Engineer: The binder covers a patch of helix and neighbouring loops on YciE, a ferritin-like metal-binding protein from Halomonas.

The target sequence is MPNVVPKGPTRYLLPEDQLMLSCDKQIQEKHHYRGFMLSFLTVDLAISHIMGELSRECEKRLASLIDTAKKLQLAEDLYTSEAYRNIPADIRRQHTFVVDDNNAQQALSHALAVADHSLCFHELLLESTRTPELRELLEQLVDQKRNACRIIEEIREA

The starting 94-residue minibinder is MEEEVEQIFESLKKRFGDDDKYEEHKKILEKIVKISEENEYPKEKVLKIIKEAVLKKKKKTDKEKQMLGHALLLYVILFDDYDDEVFKIKKLIL

Predicted complex (target, then binder):
């Protein structure tokens, strides 16, 4: 269920659950941005590059989440980079190549929806956290995701 | 999959049919399809063809990069392969 957004009373989530949910979201986002990078490769190299950079940022955030989990002695065996190397089939099927201006705008709207969903998801996680170290990390992630949304919106308006 | 392959060939023709390198890249796509249908180790052979085409010239125009992009996307469709090697080749194209 790609739209697993914590509903309402998330204040009872344990830190390891929050880390796991955030890691899962970063991995999904990474794969979506890789899909967009390939989709635009045939028609717009600048957009393809930006999507690749957004994917790389997801990888960096995933590394930070895993490092924080290790430092807090939480979920120490949950995630390795090898376990999440392959794109899930349901995400892969959402990405076709861009063939005209209508397809390009639809793909950019899809990219914004992915970014906005992740932003809203992490805003809810931030509201539910009681761990200072995790709060600090989630604040950084939320700021980064606001920036990602702004970048994609600027591409759509150009 | 057959419809998606046709769309890639149509995209190349529509965008670059008047380009002097169109026939060269069309032949690359045709070779990829042929290898995918009848060869042992088709995945490795196709990746080699794409890498050789990408490395033939260090500096590429945006049109050349986009035409090579069609070959890489065709590979992805035919082999359902989004592994790291695809993204390494994409980096070499750009």
């Amino acid at each position: 269920m790609p739209n697993v957004v914590p509903k309402g009373p998330t204040r009872y989530l344990l830190p390891e659950d929050q880390l796991m949910l955030s890691c899962d979201k970063q991995i999904q986002e990474k794969h979506h941005y890789r899909g967009f990078m390939l989709s635009f490769l045939t028609v717009d190299l600048a957009i393809s590059h930006i999507m690749g950079e957004l994917s790389r940022e997801c990888e960096k955030r995933l590394a930070s989440l895993i490092d924080t989990a290790k430092k807090l002695q939480l979920a120490e065996d949950l995630y390795t980079s090898e376990a999440y190397r392959n794109i899930p089939a349901d995400i892969r099927r959402q990405h076709t190549f861009v063939v005209d201006d209508n397809n390009a705008q639809q793909a950019l709207s899809h990219a914004l929806a992915v970014a906005d969903h992740s932003l809203c998801f992490h805003e809810l996680l931030l509201e539910s956290t009681r761990t200072p170290e995790l709060r600090e990390l989630l604040e950084q992630l939320v700021d980064q995701k606001r920036n990602a949304c702004r970048i994609i919106e600027e591409i759509r308006e150009a | 999959m057959e419809e998606e392959v046709e769309q890639i060939f149509e995209s190349l023709k529509k965008r670059f049919g008047d380009d002097d390198k169109y026939e060269e890249h069309k032949k690359i796509l045709e070779k990829i399809v042929k290898i995918s249908e009848e060869n042992e180790y088709p995945k490795e052979k196709v990746l080699k063809i794409i890498k050789e085409a990408v490395l033939k010239k260090k500096k590429k125009t945006d049109k050349e990069k986009q035409m090579l992009g069609h070959a890489l996307l065709l590979y992805v469709i035919l082999f359902d392969d989004y592994d790291d090697e695809v993204f390494k080749i994409k980096k070499l194209i750009l």

Analyst: That patch offers hydrophobic Leu38, Leu41, Leu45 and Phe97, along with several arginines. Every structure and binding effect here is computed rather than measured.

Engineer: Binder Gln66 rests on target Thr42 and Leu45, and binder Val86 on target Leu38. True or false: Q66R+V86N would boost affinity.

Analyst: False; predicted affinity goes down, with no reliable placement on the target. Either replacement could be responsible. The start remains our reference, the best design so far.

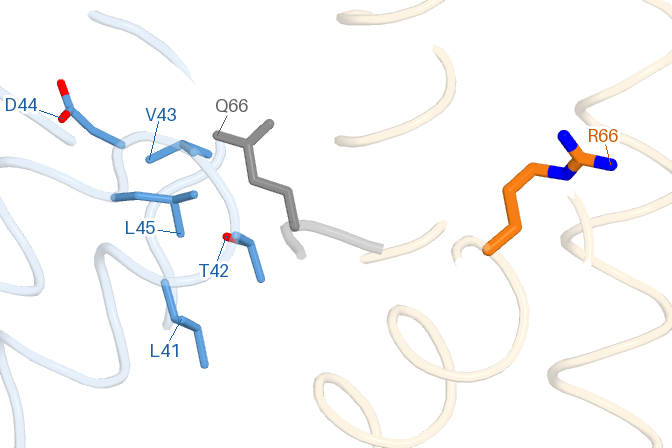
Q66R near target Thr42 and Leu45, with the old side chain gray, the new orange and target residues blue. Throughout, dashed lines are the polar contacts of just the one model drawn; only those that persist from model to model count as bonds in the text.

Engineer: Binder Ile8 and His70 contact target Phe97 and Thr42, respectively. Is binding impaired by I8V+H70M?

Analyst: Yes, it is predicted to be impaired. No dependable complex emerges to explain why.

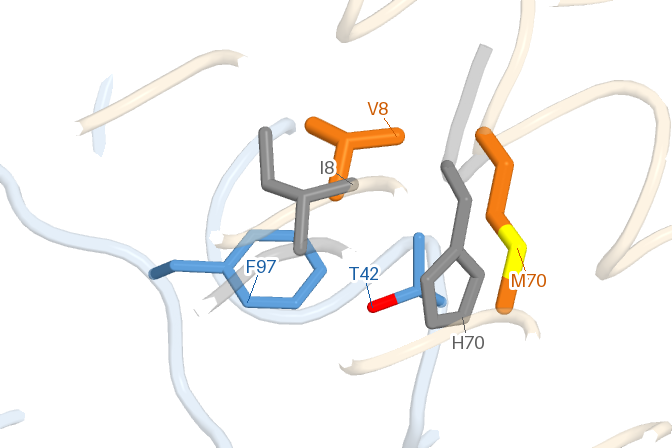
I8V+H70M with target Thr42 and Phe97.

Engineer: Where does Q66N alone, changing that contact with target Thr42 and Leu45, land relative to the reference?

Analyst: Below it in predicted binding, with an uncertain orientation. Asparagine keeps the amide but may lack the reach.

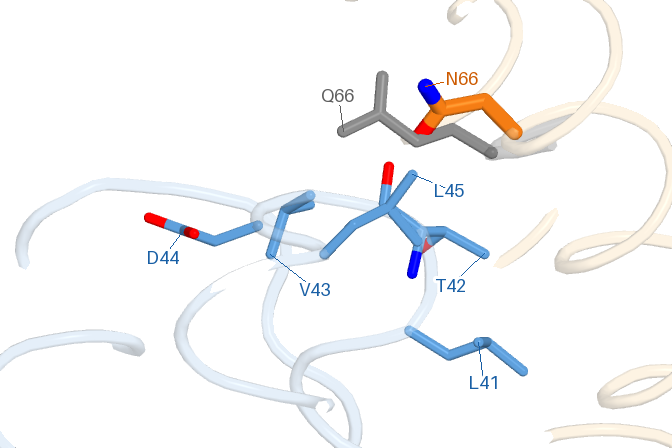
Q66N beside target Leu41 through Leu45.

Engineer: Binder Glu4 grazes target Phe97, and binder Leu94 lies against target Leu45. Would you expect E4D+L94Q to help engagement?

Analyst: No, it is expected to hinder it, and the placement is unresolved. Losing a hydrophobic partner for target Leu45 may contribute.

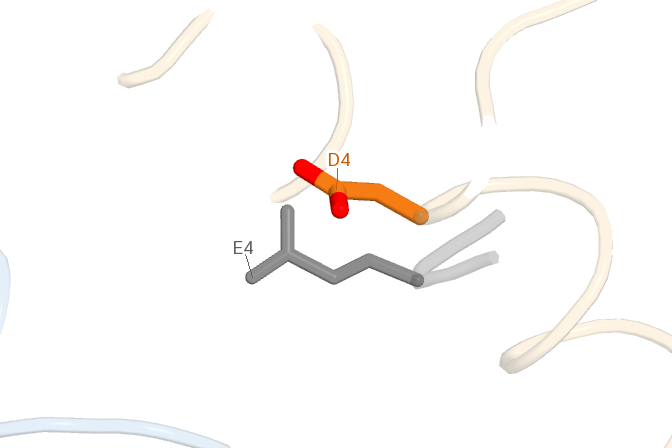
E4D, with no target residue close enough to draw.

Engineer: Binder Ile8 meets target Phe97, while binder Val76 only brushes target Leu38. With I8V+V76A, would binding get stronger?

Analyst: Yes, far stronger in the prediction, making this the reference. Both smaller residues keep their contacts, but the binder shifts. Its Leu73 gains target Leu41, and its Asp83 and Asp84 form salt bridges with target Arg34 and Arg56, while some packing on target Leu45 and Arg92 goes. Reduced bulk may allow better seating, though neither replacement earns the credit alone.

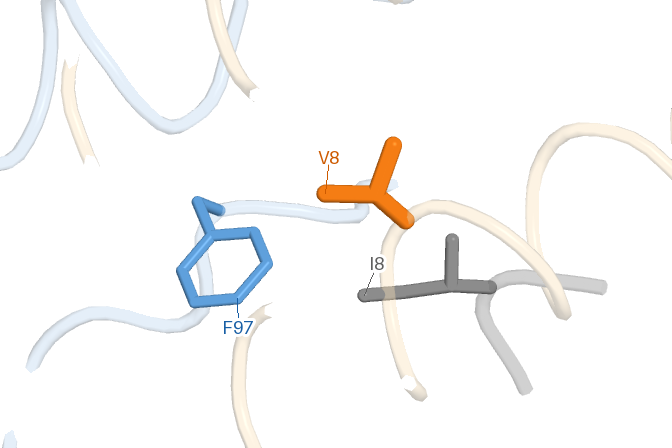
I8V beside target Phe97.

Engineer: Binder Gln66 now just skims target Thr42 and Val43. True or false: Q66K would boost affinity.

Analyst: False; computed affinity drops sharply, leaving no trustworthy pose. A positive charge may suit this uncharged spot poorly.

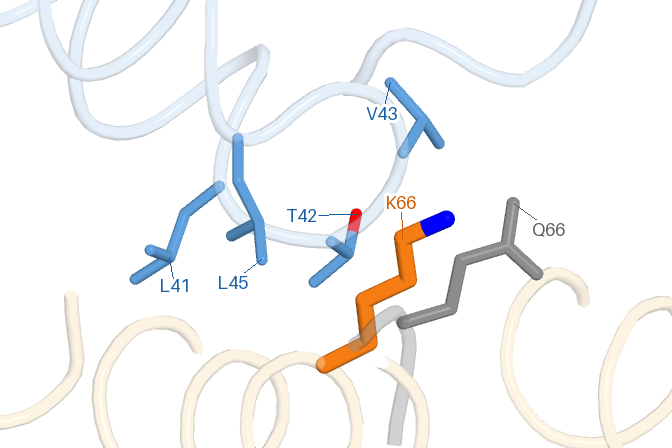
Q66K near target Thr42, Val43 and Leu45.

Engineer: Tyr82, in a binder loop, leans on target Leu38. Is binding impaired by Y82V?

Analyst: Not at all; predicted binding is enhanced, and this becomes the reference. Valine contacts target Arg34 as well as Leu38. Binder Gln66 gains a hydrogen bond to the backbone of target Val43, and binder Leu72 reaches target Leu41, though a bond to target Val99 is lost. The compact side chain probably fits more easily.

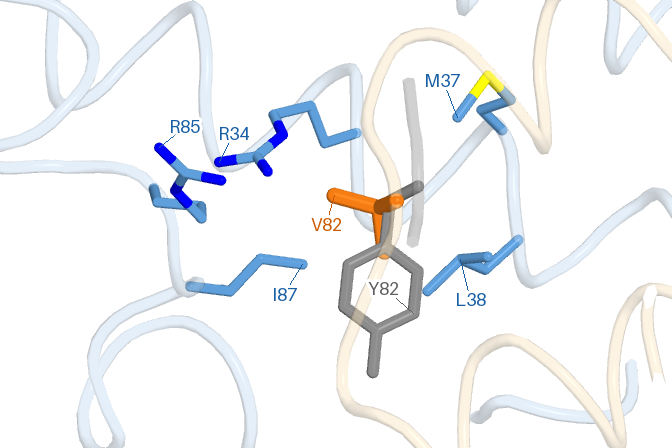
Y82V among target Arg34, Leu38 and Ile87.

Engineer: Binder Glu4 now forms a salt bridge with target Arg92, and binder Gln66 holds target Thr42 and Val43. Where does E4I+Q66N land?

Analyst: Far below the reference in the prediction, without a credible complex. Isoleucine cannot keep the bridge, and asparagine may miss the backbone bond.

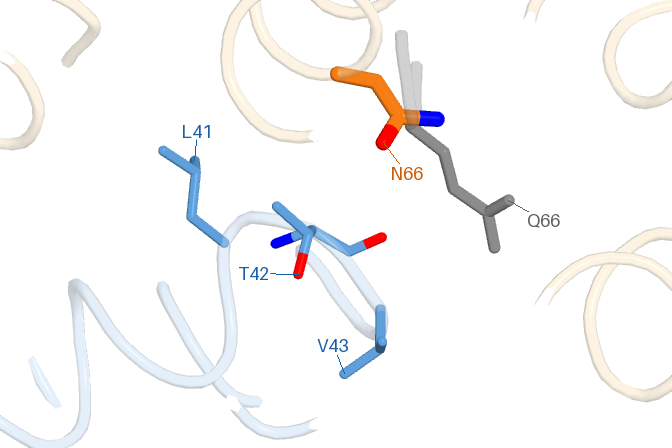
Q66N with target Leu41, Thr42 and Val43.

Engineer: Binder Asp84 pairs with target Arg56. Would you expect Q66N+D84S, altering that and the same glutamine contacts, to help?

Analyst: No, it is expected to hinder engagement severely. The geometry is uncertain, but losing the charge pair could compound the shorter reach.

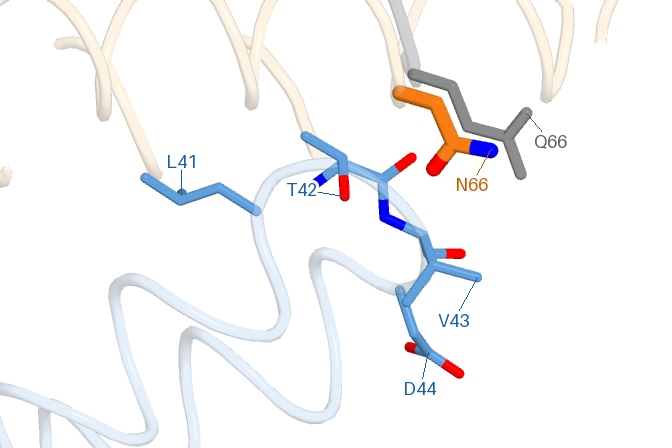
Q66N near target Leu41 through Asp44.

Engineer: Binder Gln66 and His70 both touch target Thr42, with the glutamine also bonded to target Val43. With Q66L+H70N, would binding get stronger?

Analyst: No, modelled binding weakens greatly instead. With no settled pose, the contacts cannot say which replacement is responsible.

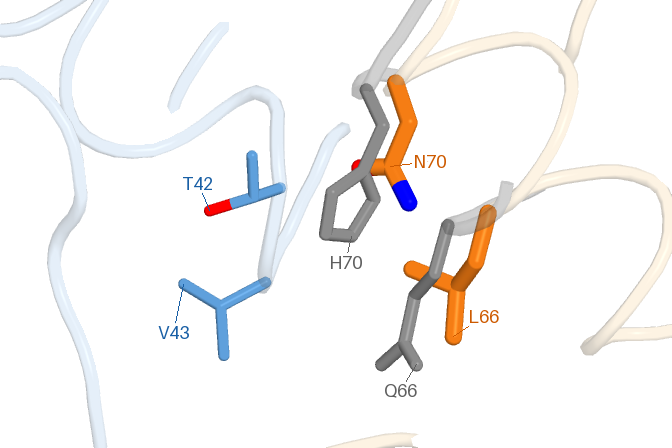
Q66L+H70N beside target Thr42 and Val43.

Engineer: Binder Gln7 grazes target Phe97 and Val98, and binder Val82 sits on target Arg34 and Leu38. True or false: Q7H+V82I would boost affinity.

Analyst: False; predicted affinity falls steeply. Histidine finds no lasting contact, while isoleucine keeps both partners and adds target Ile87. Those changes hardly explain so large a loss.

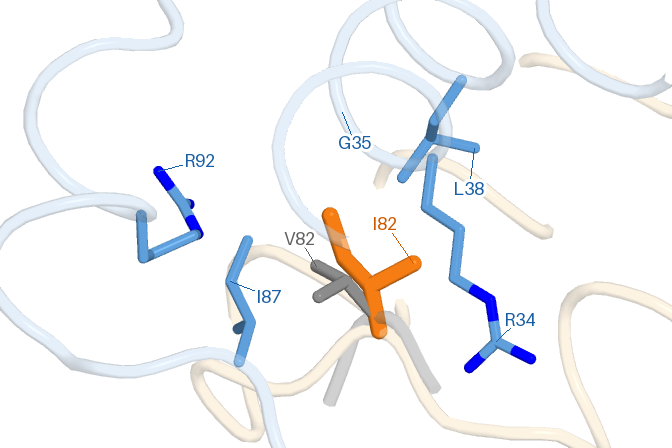
V82I among target Arg34, Leu38 and Ile87.

Engineer: Binder Val8 brushes target Val98, and binder Phe87 covers target His49, Gly52, Glu53 and Arg56. Is binding impaired by V8I+F87S?

Analyst: No, it is roughly preserved in the prediction, and the reference stays. Isoleucine meets target Phe97 and serine hydrogen-bonds to target Arg56, perhaps offsetting the lost ring.

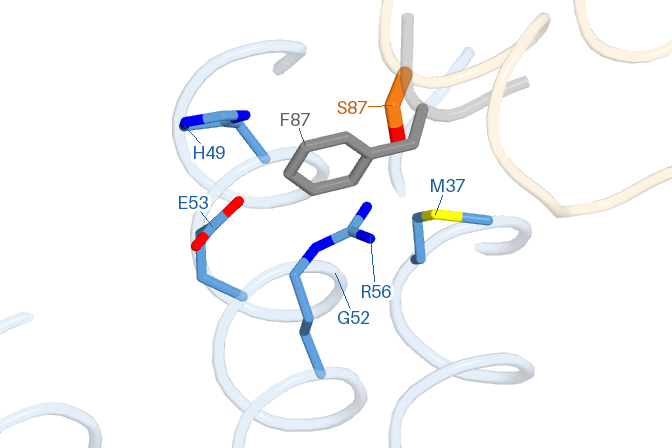
F87S near target His49, Gly52 and Arg56.

Engineer: Binder Lys34 has no stable target contact, and binder Lys91 rests on target His49. Where does K34E+K91D land?

Analyst: Above the reference in predicted binding, so it takes over. Glutamate stays off the interface and aspartate only grazes target His49. Binder Gln7 and Lys65 gain packing on target Val98 and Leu45, while binder Phe87 loses some. Added negative charge may suit this arginine-bearing surface.

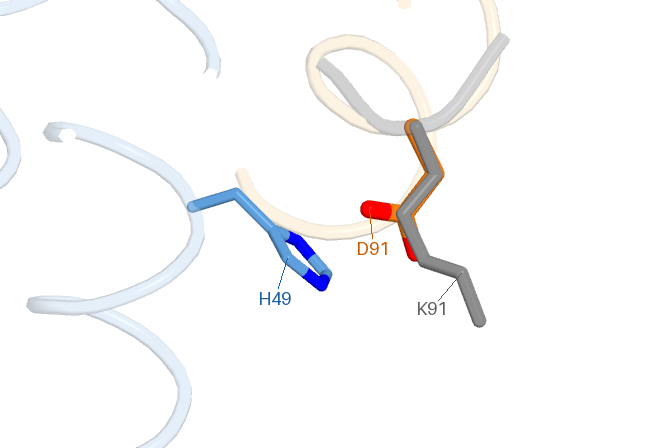
K91D beside target His49.

Engineer: Binder Asp81 has no regular target partner, and binder Asp83 skims target Arg85. Would you expect D81T+D83S to help?

Analyst: No, it is predicted to hinder engagement. Threonine lightly touches target Asn86 and Ile87, and serine target Arg34. Removing both negative charges near arginines may cost more than that returns.

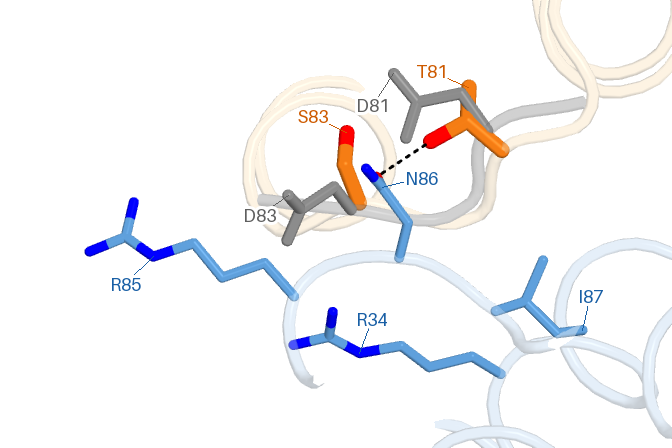
D81T+D83S with target Arg34, Arg85, Asn86 and Ile87.

Engineer: Binder Glu4 bridges to target Arg92, and binder Ala76 now nestles against target Leu38. With E4Q+A76L, would binding get stronger?

Analyst: No, computed binding becomes far weaker. Glutamine loses steady contact, leucine adds target Phe97, and the binder shifts, trading contacts elsewhere. The missing bridge, the extra bulk or both could be the cause.

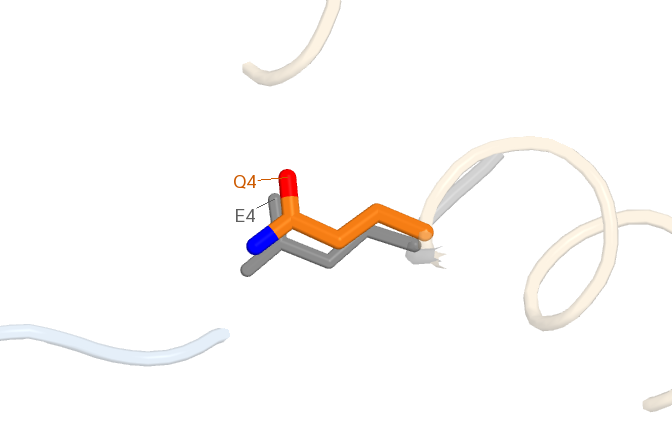
E4Q, with no target residue near enough to show.

Engineer: Binder Gln66 contacts target Thr42 and Val43, bonding to the latter's backbone, and binder Asp83 brushes target Arg85. True or false: Q66L+D83S would boost affinity.

Analyst: True, predicted affinity goes up, and both replacements are kept. Leucine gives up the bond but spans target Thr42, Val43 and Leu45, while serine still brushes target Arg85. Binder Asp80 and Val82 gain hydrogen bonds to target Asn86 and Arg85. Leucine plausibly suits this largely nonpolar spot, so its earlier loss may reflect H70N or the different background.

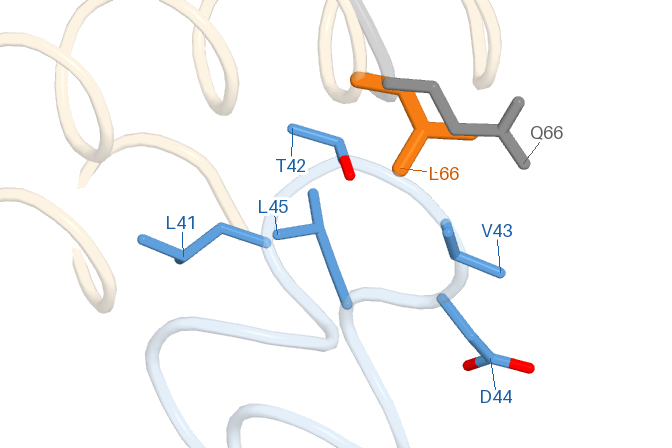
Q66L beside target Thr42, Val43 and Leu45.

Engineer: Which design is best overall?

Analyst: That one, carrying I8V+K34E+Q66L+V76A+Y82V+D83S+K91D. It has a confidently modelled interface and is predicted to bind far better than the start.

Its sequence is MEEEVEQVFESLKKRFGDDDKYEEHKKILEKIVEISEENEYPKEKVLKIIKEAVLKKKKKTDKEKLMLGHALLLYAILFDDVSDEVFKIKDLIL

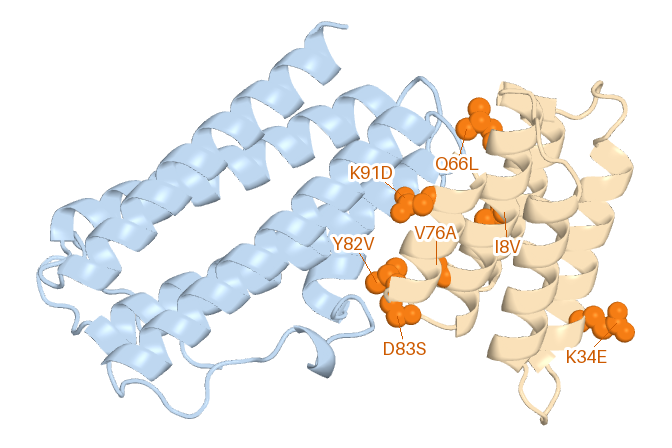
The final complex, with the target pale blue, the binder pale orange and changed side chains as orange spheres.

Engineer: What does this target want from a binder?

Analyst: The predictions favor a hydrophobic face, with binder Leu66, Leu72, Leu73, Ile77 and Leu94 covering target Leu38, Leu41, Leu45 and Phe97. They favor compact residues, binder Ala76 and Val82, against target Leu38. Around these, they support keeping binder Glu4 opposite target Arg92, binder His70 on target Thr42, and a more acidic surface.

They disfavor asparagine or a positive charge at binder position 66. Designs that enlarge Ala76 or Val82, replace Glu4 or His70, or remove both Asp81 and Asp83 from the binder also fare worse, although those warnings rest on paired replacements and are less certain.